# Nanobody mutations against an ArpU family regulator

The target is an ArpU family phage packaging/lysis transcriptional regulator from Bacillaceae.

Target sequence: MLSYLNKQLSKKERKSVIRYMTQYRNLDAIIRSKQMDLLPSHTVDYEEKPSQSVRNFHSEAETFAINVDEIEQYRRVKSRLDIVYDSIKPLQRTIWNESFIDGRYDVDIQVDNDISKRTYYREKNELICIVAECLGFGTN

Starting nanobody, numbered sequentially along the chain: DVQLQASGGGSVQAGGSLRLSCVASQNVLSLLVMGWYRQVPGSQRERVALIFKNGALIAGSVEGRFTISRDNAKNSIYLQMNNLKPEDSAVYYCRALLGSYYWGQGTQVTVSS

This is the structural model for those sequences.
């Protein structure tokens, strides 16, 4: 086991890392969906009477800026995960696809790939550590 | 275990440049992630830059000023630091994720106004 990971990564942080790994193939669709949610608001909110429009515009501009910031956060996560995915060992990529994304039982992956329990969990834990580091979790 | 030696720190005026080097005792080509971190006494270590087989990440606070690179023939990574600011003053550490839990010895960077 990577002992430094256990001391650096909180339970909440570990859940977040696993959630991003699980969502990896959906990130582009999530980003696109959030972008589409911005478009209809601009058309519907067209001002016809200017009386309180400046205060309303600032509120709408603040909501728009918050939503744009969220989209950029997902884009940063996607970019970092792409680098990791392309850089990890073949077995680690198999574990990412089959365990985290596809939700297969660990024992079935071990059997299908002729991998010992010790090797499988060593590689799985190392994978989580690498992703955590790249997403900025677990800093001392 | 992989042993790491960081060097290249020193004192420099604001706006100056330094190049940090980190030499690994083992073949770094087998390492997935290497990088640079920094720490000011009393604060948490800050991730500065990471280098992967196929890419690199730079912290937002130093983007455009710092560059990380790798020389596989010399088993080394480098941090080129340009346009240094006083807030960049810290002890800089290098780290390899695979095969080592050891933080390399730090190298002090001091930037004076």
């Amino acid at each position: 086991m990577l002992s430094y990971l256990n001391k650096q990564l909180s339970k909440k942080e570990r859940k977040s890392v696993i959630r991003y790994m699980t969502q990896y193939r959906n990130l582009d669709a999530i980003i696109r969906s959030k972008q589409m949610d911005l478009l209809p608001s601009h058309t519907v909110d067209y001002e016809e009477k200017p009386s309180q429009s400046v205060r309303n515009f600032h509120s709408e501009a603040e909501t728009f800026a918050i939503n744009v910031d969220e989209i950029e956060q997902y884009r940063r996560v996607k970019s970092r995960l792409d680098i990791v995915y392309d850089s990890i060992k073949p077995l680690q990529r198999t574990i990412w696809n089959e365990s985290f994304i596809d939700g297969r039982y660990d024992v079935d992956i071990q059997v299908d790939n002729d991998i010992s329990k010790r090797t499988y969990y060593r590689e799985k834990n190392e994978l989580i550590c690498i992703v955590a580091e790249c997403l900025g979790f677990g800093t001392n | 275990d992989v042993q790491l030696q960081a060097s290249g720190g020193g004192s420099v005026q604001a706006g100056g440049s330094l190049r940090l080097s980190c030499v690994a005792s083992q073949n770094v080509l087998s390492l997935l992630v290497m990088g640079w971190y920094r720490q000011v006494p009393g604060s948490q270590r800050e991730r500065v830059a990471l280098i992967f087989k196929n890419g690199a990440l730079i912290a937002g606070s130093v983007e455009g000023r710092f560059t990380i690179s790798r020389d596989n023939a010399k088993n080394s990574i480098y941090l080129q630091m340009n346009n240094l600011k006083p807030e960049d003053s810290a002890v800089y550490y290098c780290r390899a994720l695979l095969g080592s839990y050891y933080w390399g010895q730090g190298t002090q960077v001091t930037v004076s106004s």

All structures and binding outcomes here are computed predictions, and none has been measured.

## Step 1: p.Lys53Asn/p.Leu97Trp

With p.Lys53Asn/p.Leu97Trp, predicted binding is far weaker than for the starting design, which remains the baseline. Originally, Lys53 in CDR2 rests against target Ser87, and Leu97 in CDR3 against target Ile130. The variant cannot be placed reliably, so its contacts are unknown. Tryptophan may crowd Ile130, but either mutation could be responsible.

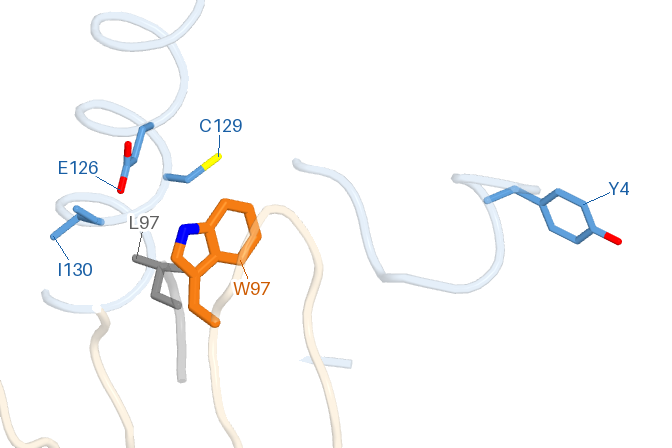
Binder p.Leu97Trp near target Tyr4, Glu126, Cys129 and Ile130, with the old side chain gray, the new one orange and target residues blue. Throughout, dashed lines are the polar contacts of just the one model drawn; the discussion ignores those that don't recur across predictions.

## Step 2: p.Leu57His/p.Tyr101Glu

The p.Leu57His/p.Tyr101Glu variant is a much poorer predicted binder and is dropped. In the baseline, CDR2 Leu57 lies against target Arg80 and Cys134, while CDR3 Tyr101 touches target Leu2. Both replacements are more polar and might suit these packing roles badly, although no dependable pose emerges to show this.

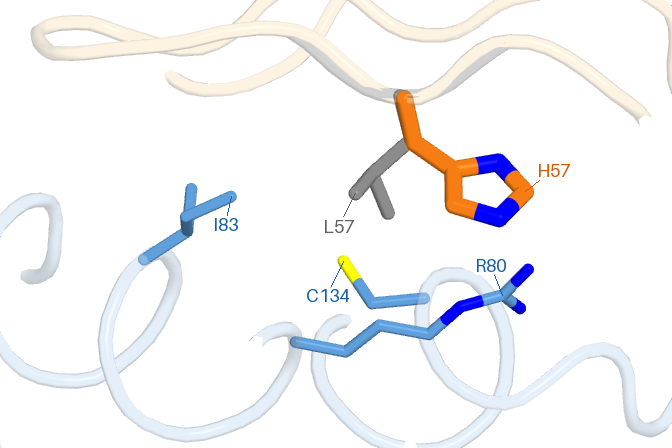
Binder p.Leu57His, laid onto the earlier pose, with target Arg80, Ile83 and Cys134.

## Step 3: p.Ser100Arg

The CDR3 mutation p.Ser100Arg is predicted to strengthen binding and enters the baseline. Serine makes no lasting contact, whereas the longer arginine reaches target Tyr4.

The pose also shifts. Binder Phe52 moves from target Ser87 toward Ile130, binder Leu97 meets target Leu5, and the binder's Gly99 backbone hydrogen-bonds to target Glu126. Meanwhile, binder Leu98 leaves target Glu126, and binder Arg47 loses its bond to the backbone of target Glu133. The benefit may come from this rearrangement as well as the new contact.

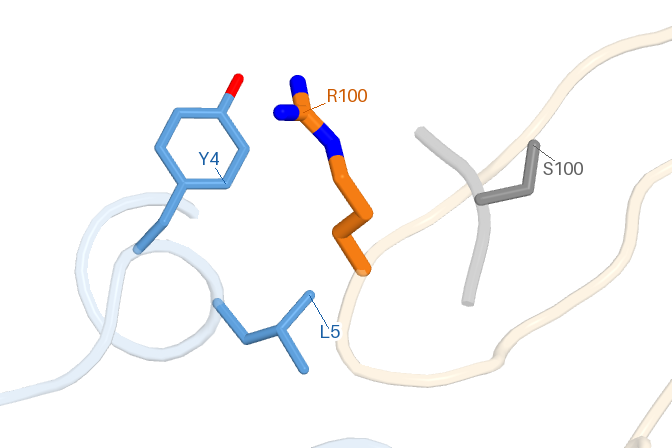
Binder p.Ser100Arg with target Tyr4 and Leu5, the old binder laid onto the new pose.

## Step 4: p.Leu32Gln/p.Leu57Ile

Together, p.Leu32Gln/p.Leu57Ile are expected to enhance affinity, and both are kept. In CDR1, Gln32 preserves leucine's packing against target Lys89 and Ile130, and its amide adds a hydrogen bond to target Gln92. Binder Ile57 stays against target Arg80 and Cys134 but gives up Ile83. CDR3 also loses contacts with target Leu5 and Gln8. The new bond is a plausible source of the gain, though neither mutation is tested alone.

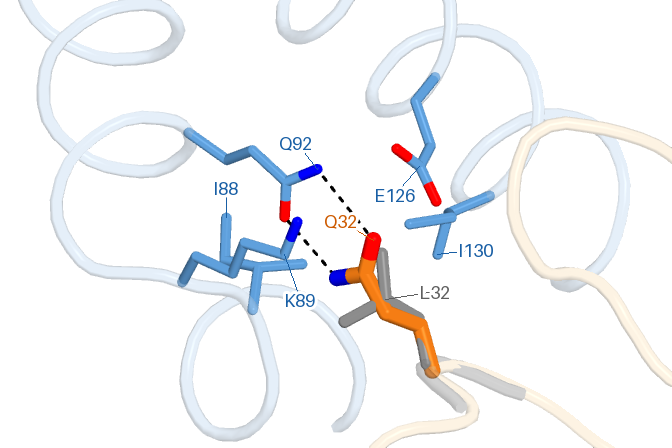
Binder p.Leu32Gln with target Ile88, Lys89, Gln92, Glu126 and Ile130.

## Step 5: p.Phe52Leu

Predicted binding is stronger with p.Phe52Leu in CDR2, making this the new baseline. Like phenylalanine, leucine covers target Ile83, Val84 and Cys134, but it touches Ser87 in place of Ile130. Nearby, binder Leu50 gains contact with target Cys134. The smaller side chain may let CDR2 settle better on this hydrophobic patch, even though binder Tyr101 loses a hydrogen bond to target Glu133.

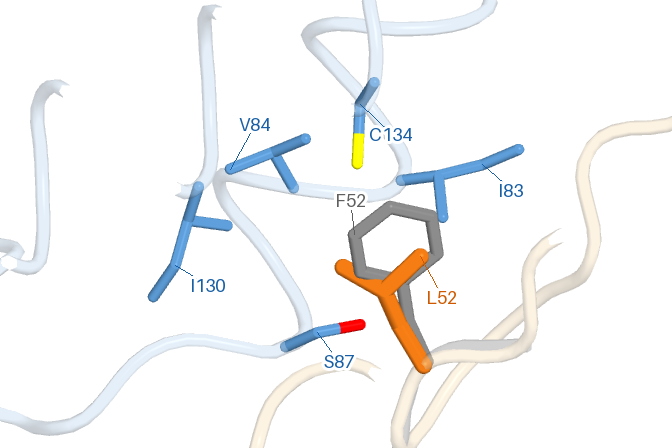
Binder p.Phe52Leu with target Ile83, Val84, Ser87, Ile130 and Cys134.

## Step 6: p.Tyr101Phe

The mutation p.Tyr101Phe is predicted to be harmless but brings no gain, so the baseline keeps tyrosine. Either ring leans on target Glu133. Tyrosine's hydroxyl forms no bond to the target in this baseline, which may explain why removing it matters little.

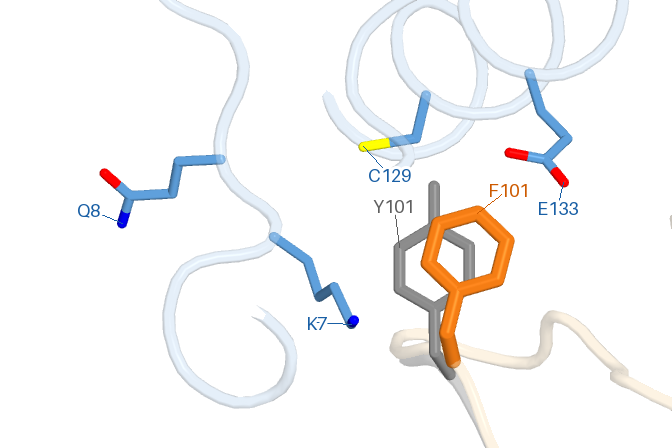
Binder p.Tyr101Phe with target Lys7, Gln8, Cys129 and Glu133.

## Step 7: p.Leu31Ile/p.Val33Leu

The CDR1 variant p.Leu31Ile/p.Val33Leu is a better predicted binder and becomes the baseline. Binder position 31 has no persistent contact before or after. At position 33, valine touches target Ile130, while the longer leucine lies against target Glu133.

Binder Tyr101 regains its hydrogen bond to that glutamate, and framework Arg47 now packs against target Asn140, although binder Leu52 loses target Ile83. The contacts point toward Leu33, but an indirect contribution from Ile31 remains possible.

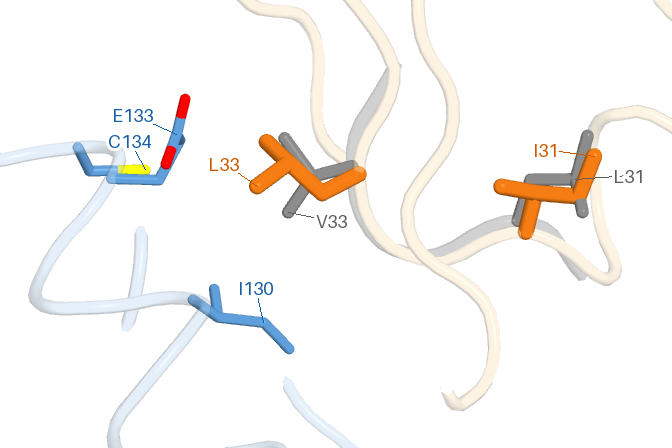
Binder p.Leu31Ile/p.Val33Leu with target Ile130, Glu133 and Cys134.

## Step 8: p.Ile57Arg

The mutation p.Ile57Arg is expected to reduce affinity sharply and is discarded. Isoleucine packs against target Arg80 and Cys134. Arginine still touches Arg80 and hydrogen-bonds to the Cys134 backbone, but it brings positive charges close together. Repulsion probably outweighs the added bond. The backbone of framework Arg45 also loses its hydrogen bond to target Asn140.

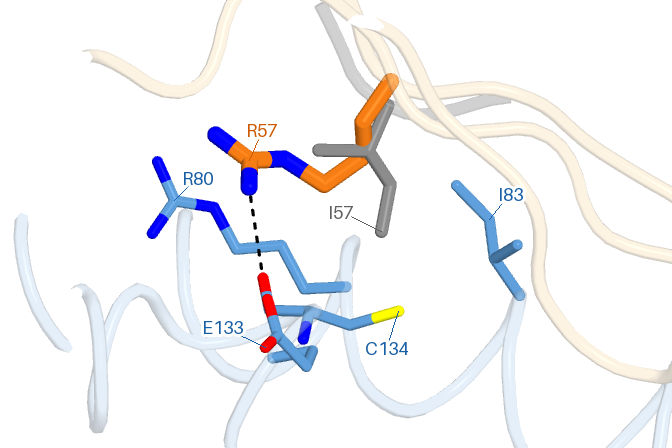
Binder p.Ile57Arg with target Arg80, Ile83, Glu133 and Cys134.

## Step 9: p.Leu33Arg/p.Tyr101His

Predicted binding is far weaker with p.Leu33Arg/p.Tyr101His, so neither is retained. Binder Arg33 replaces leucine's packing on target Glu133 with a salt bridge and touches target Ile130. Binder His101 holds no stable contact, whereas tyrosine lies against target Tyr4, Leu5 and Gln8 and bonds to Glu133. Binder Gln32 also loses target Lys89, and binder Arg47 loses target Asn140.

The salt bridge may add little because binder Arg47 and Arg95 already pair with Glu133 in the baseline. The two mutations' effects cannot be separated.

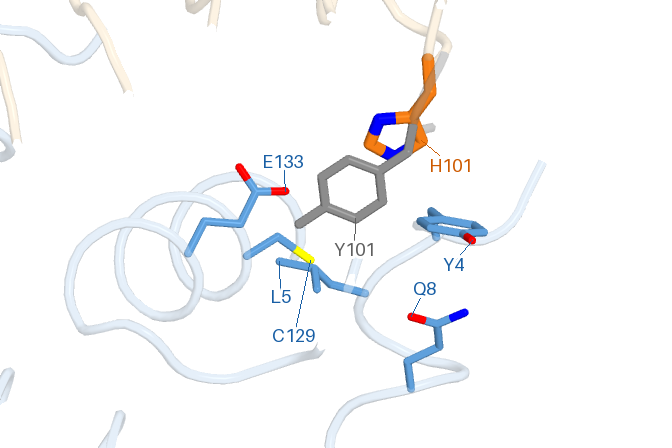
Binder p.Tyr101His with target Tyr4, Leu5, Gln8, Cys129 and Glu133.

## Step 10: p.Leu52Val/p.Ile57Gln

The pair p.Leu52Val/p.Ile57Gln is predicted to weaken binding, and the baseline stands. Binder Val52 keeps target Ser87 but loses Val84 and Cys134, suggesting it is too short. Binder Gln57 preserves isoleucine's contacts and adds a hydrogen bond to the backbone of target Cys134. The binder gains contacts with target Glu126 and Leu5, but its framework releases target Asn140. Either mutation could contribute to the decline.

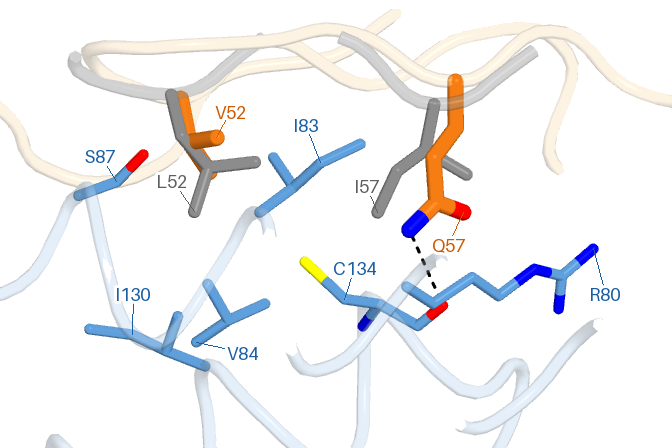
Binder p.Leu52Val/p.Ile57Gln with target Arg80, Ile83, Val84, Ser87, Ile130 and Cys134.

## Step 11: p.Leu52Phe/p.Tyr101Trp

The p.Leu52Phe/p.Tyr101Trp variant is a poorer predicted binder and is set aside. Binder Phe52 trades target Ser87 for Ile83 and Ile130, while binder Leu50 loses target Cys134, much as step 5 would suggest. Binder Trp101 touches only target Glu133, without tyrosine's hydrogen bond. Binder Arg100 leaves target Tyr4, although binder Leu97 gains target Glu126. Phenylalanine probably accounts for some of the loss, leaving tryptophan's share uncertain.

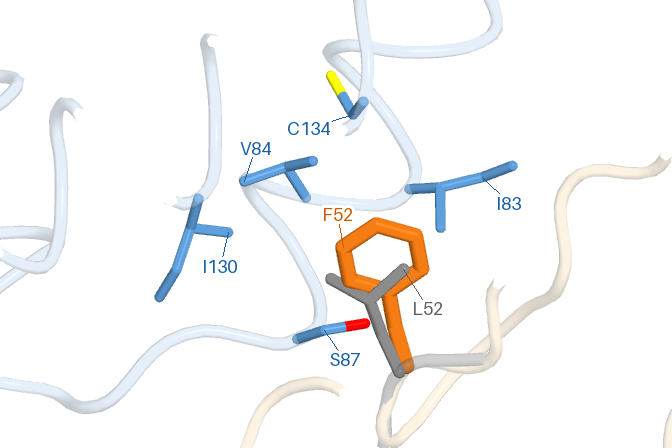
Binder p.Leu52Phe with target Ile83, Val84, Ser87, Ile130 and Cys134.

## Step 12: p.Leu98Arg

Predicted binding is essentially unchanged by p.Leu98Arg in CDR3, and the baseline keeps leucine. Both side chains merely graze target Glu126, and arginine forms no salt bridge despite its opposite charge. The binder's Gly99 backbone gains a hydrogen bond to that glutamate without evident benefit.

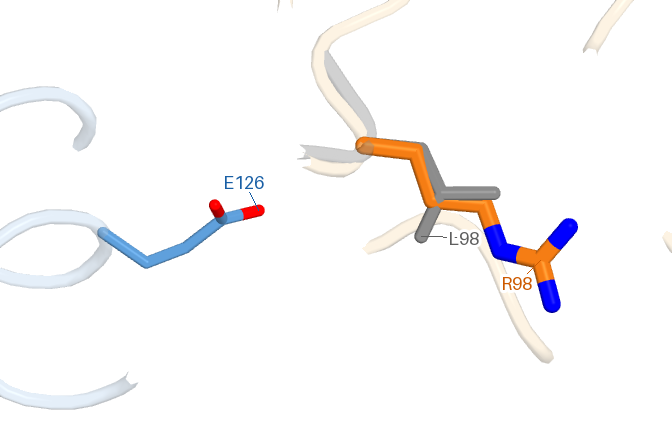
Binder p.Leu98Arg with target Glu126.

## Step 13: p.Leu33Phe

The mutation p.Leu33Phe is predicted to be harmful and is not carried forward. Phenylalanine lies against target Glu133 as leucine does, but framework Arg45 and Arg47 both lose their hold on target Asn140. The bulkier ring may nudge the framework away from the target's C-terminal tail.

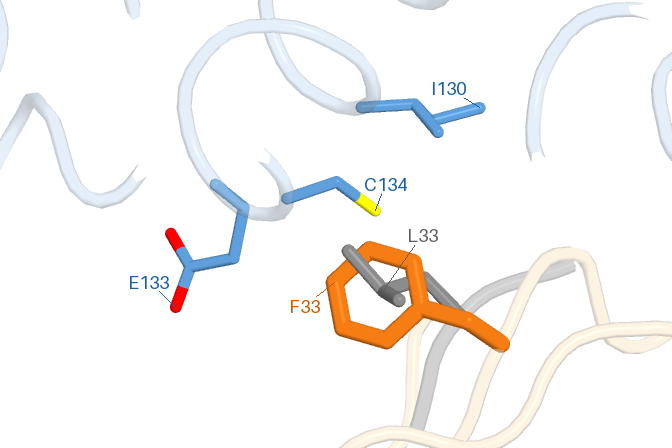
Binder p.Leu33Phe with target Ile130, Glu133 and Cys134.

## Step 14: p.Ile58Tyr/p.Tyr101Phe

With p.Ile58Tyr/p.Tyr101Phe, expected affinity stays about the same, as does the baseline. In CDR2, Ile58 only brushes target Arg80, whereas Tyr58 hydrogen-bonds to it through its backbone. Binder Phe101 keeps packing on target Glu133 but loses the hydrogen bond and the contacts with target Tyr4, Leu5 and Gln8. The effects could cancel, or both could be small.

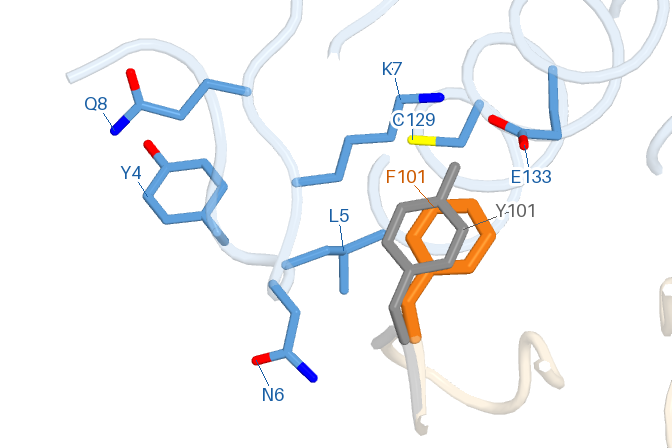
Binder p.Tyr101Phe with target Tyr4, Leu5, Asn6, Lys7, Gln8, Cys129 and Glu133.

## Step 15: p.Tyr101Phe

Alone on this baseline, p.Tyr101Phe is again predicted to be harmless, with no gain to carry forward. Phenylalanine touches target Tyr4 and Glu133 but gives up Leu5, Gln8 and the hydrogen bond. The ring seems to matter more than the hydroxyl, which also suggests that p.Ile58Tyr contributes little in step 14.

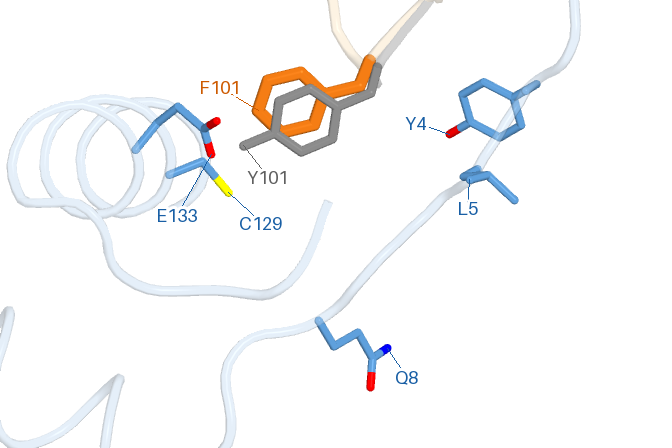
Binder p.Tyr101Phe with target Tyr4, Leu5, Gln8, Cys129 and Glu133.

## The final design

The best design is the step 7 baseline, carrying p.Leu31Ile/p.Leu32Gln/p.Val33Leu/p.Phe52Leu/p.Leu57Ile/p.Ser100Arg. Its predicted binding is far stronger than at the start, and its interface is modelled with confidence.

Final sequence: DVQLQASGGGSVQAGGSLRLSCVASQNVLSIQLMGWYRQVPGSQRERVALILKNGAIIAGSVEGRFTISRDNAKNSIYLQMNNLKPEDSAVYYCRALLGRYYWGQGTQVTVSS

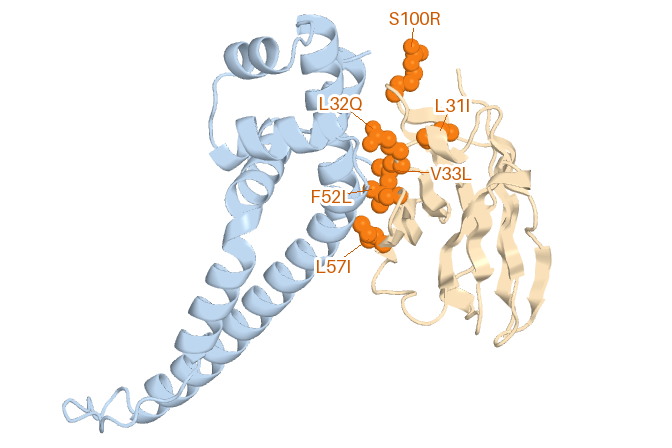
The final complex, with the target pale blue, the binder pale orange and side chains that differ from the start as orange spheres.

## What this target wants

The predictions favor a binder built around target Glu133, with salt bridges from Arg47 and Arg95, a hydrogen bond from Tyr37, and packing from Leu33 and Leu50. Framework Arg45 and Arg47 also hold target Asn140, a contact disturbed in several poorer variants. These arginines, Tyr37 and Leu50 are never mutated, so their importance is inferred from structure.

Medium-sized aliphatic side chains suit the neighboring helical surface: binder Leu52 against target Val84, Ser87 and Cys134, Ile57 against target Arg80 and Cys134, and Leu97 against target Ile130. Around the edge, the models favor binder Gln32 bonding to target Gln92, Arg100 reaching target Tyr4, and tyrosine or phenylalanine at binder position 101.

The clearest things to avoid are positive charge at binder position 57 and phenylalanine at 33 or 52. Valine at 52, arginine at 33, tryptophan at 97, and glutamate, histidine or tryptophan at 101 appear only in poorer double mutants, so the case against each is less certain. An added hydrogen bond or salt bridge does not by itself ensure stronger predicted binding, particularly when surrounding contacts are lost.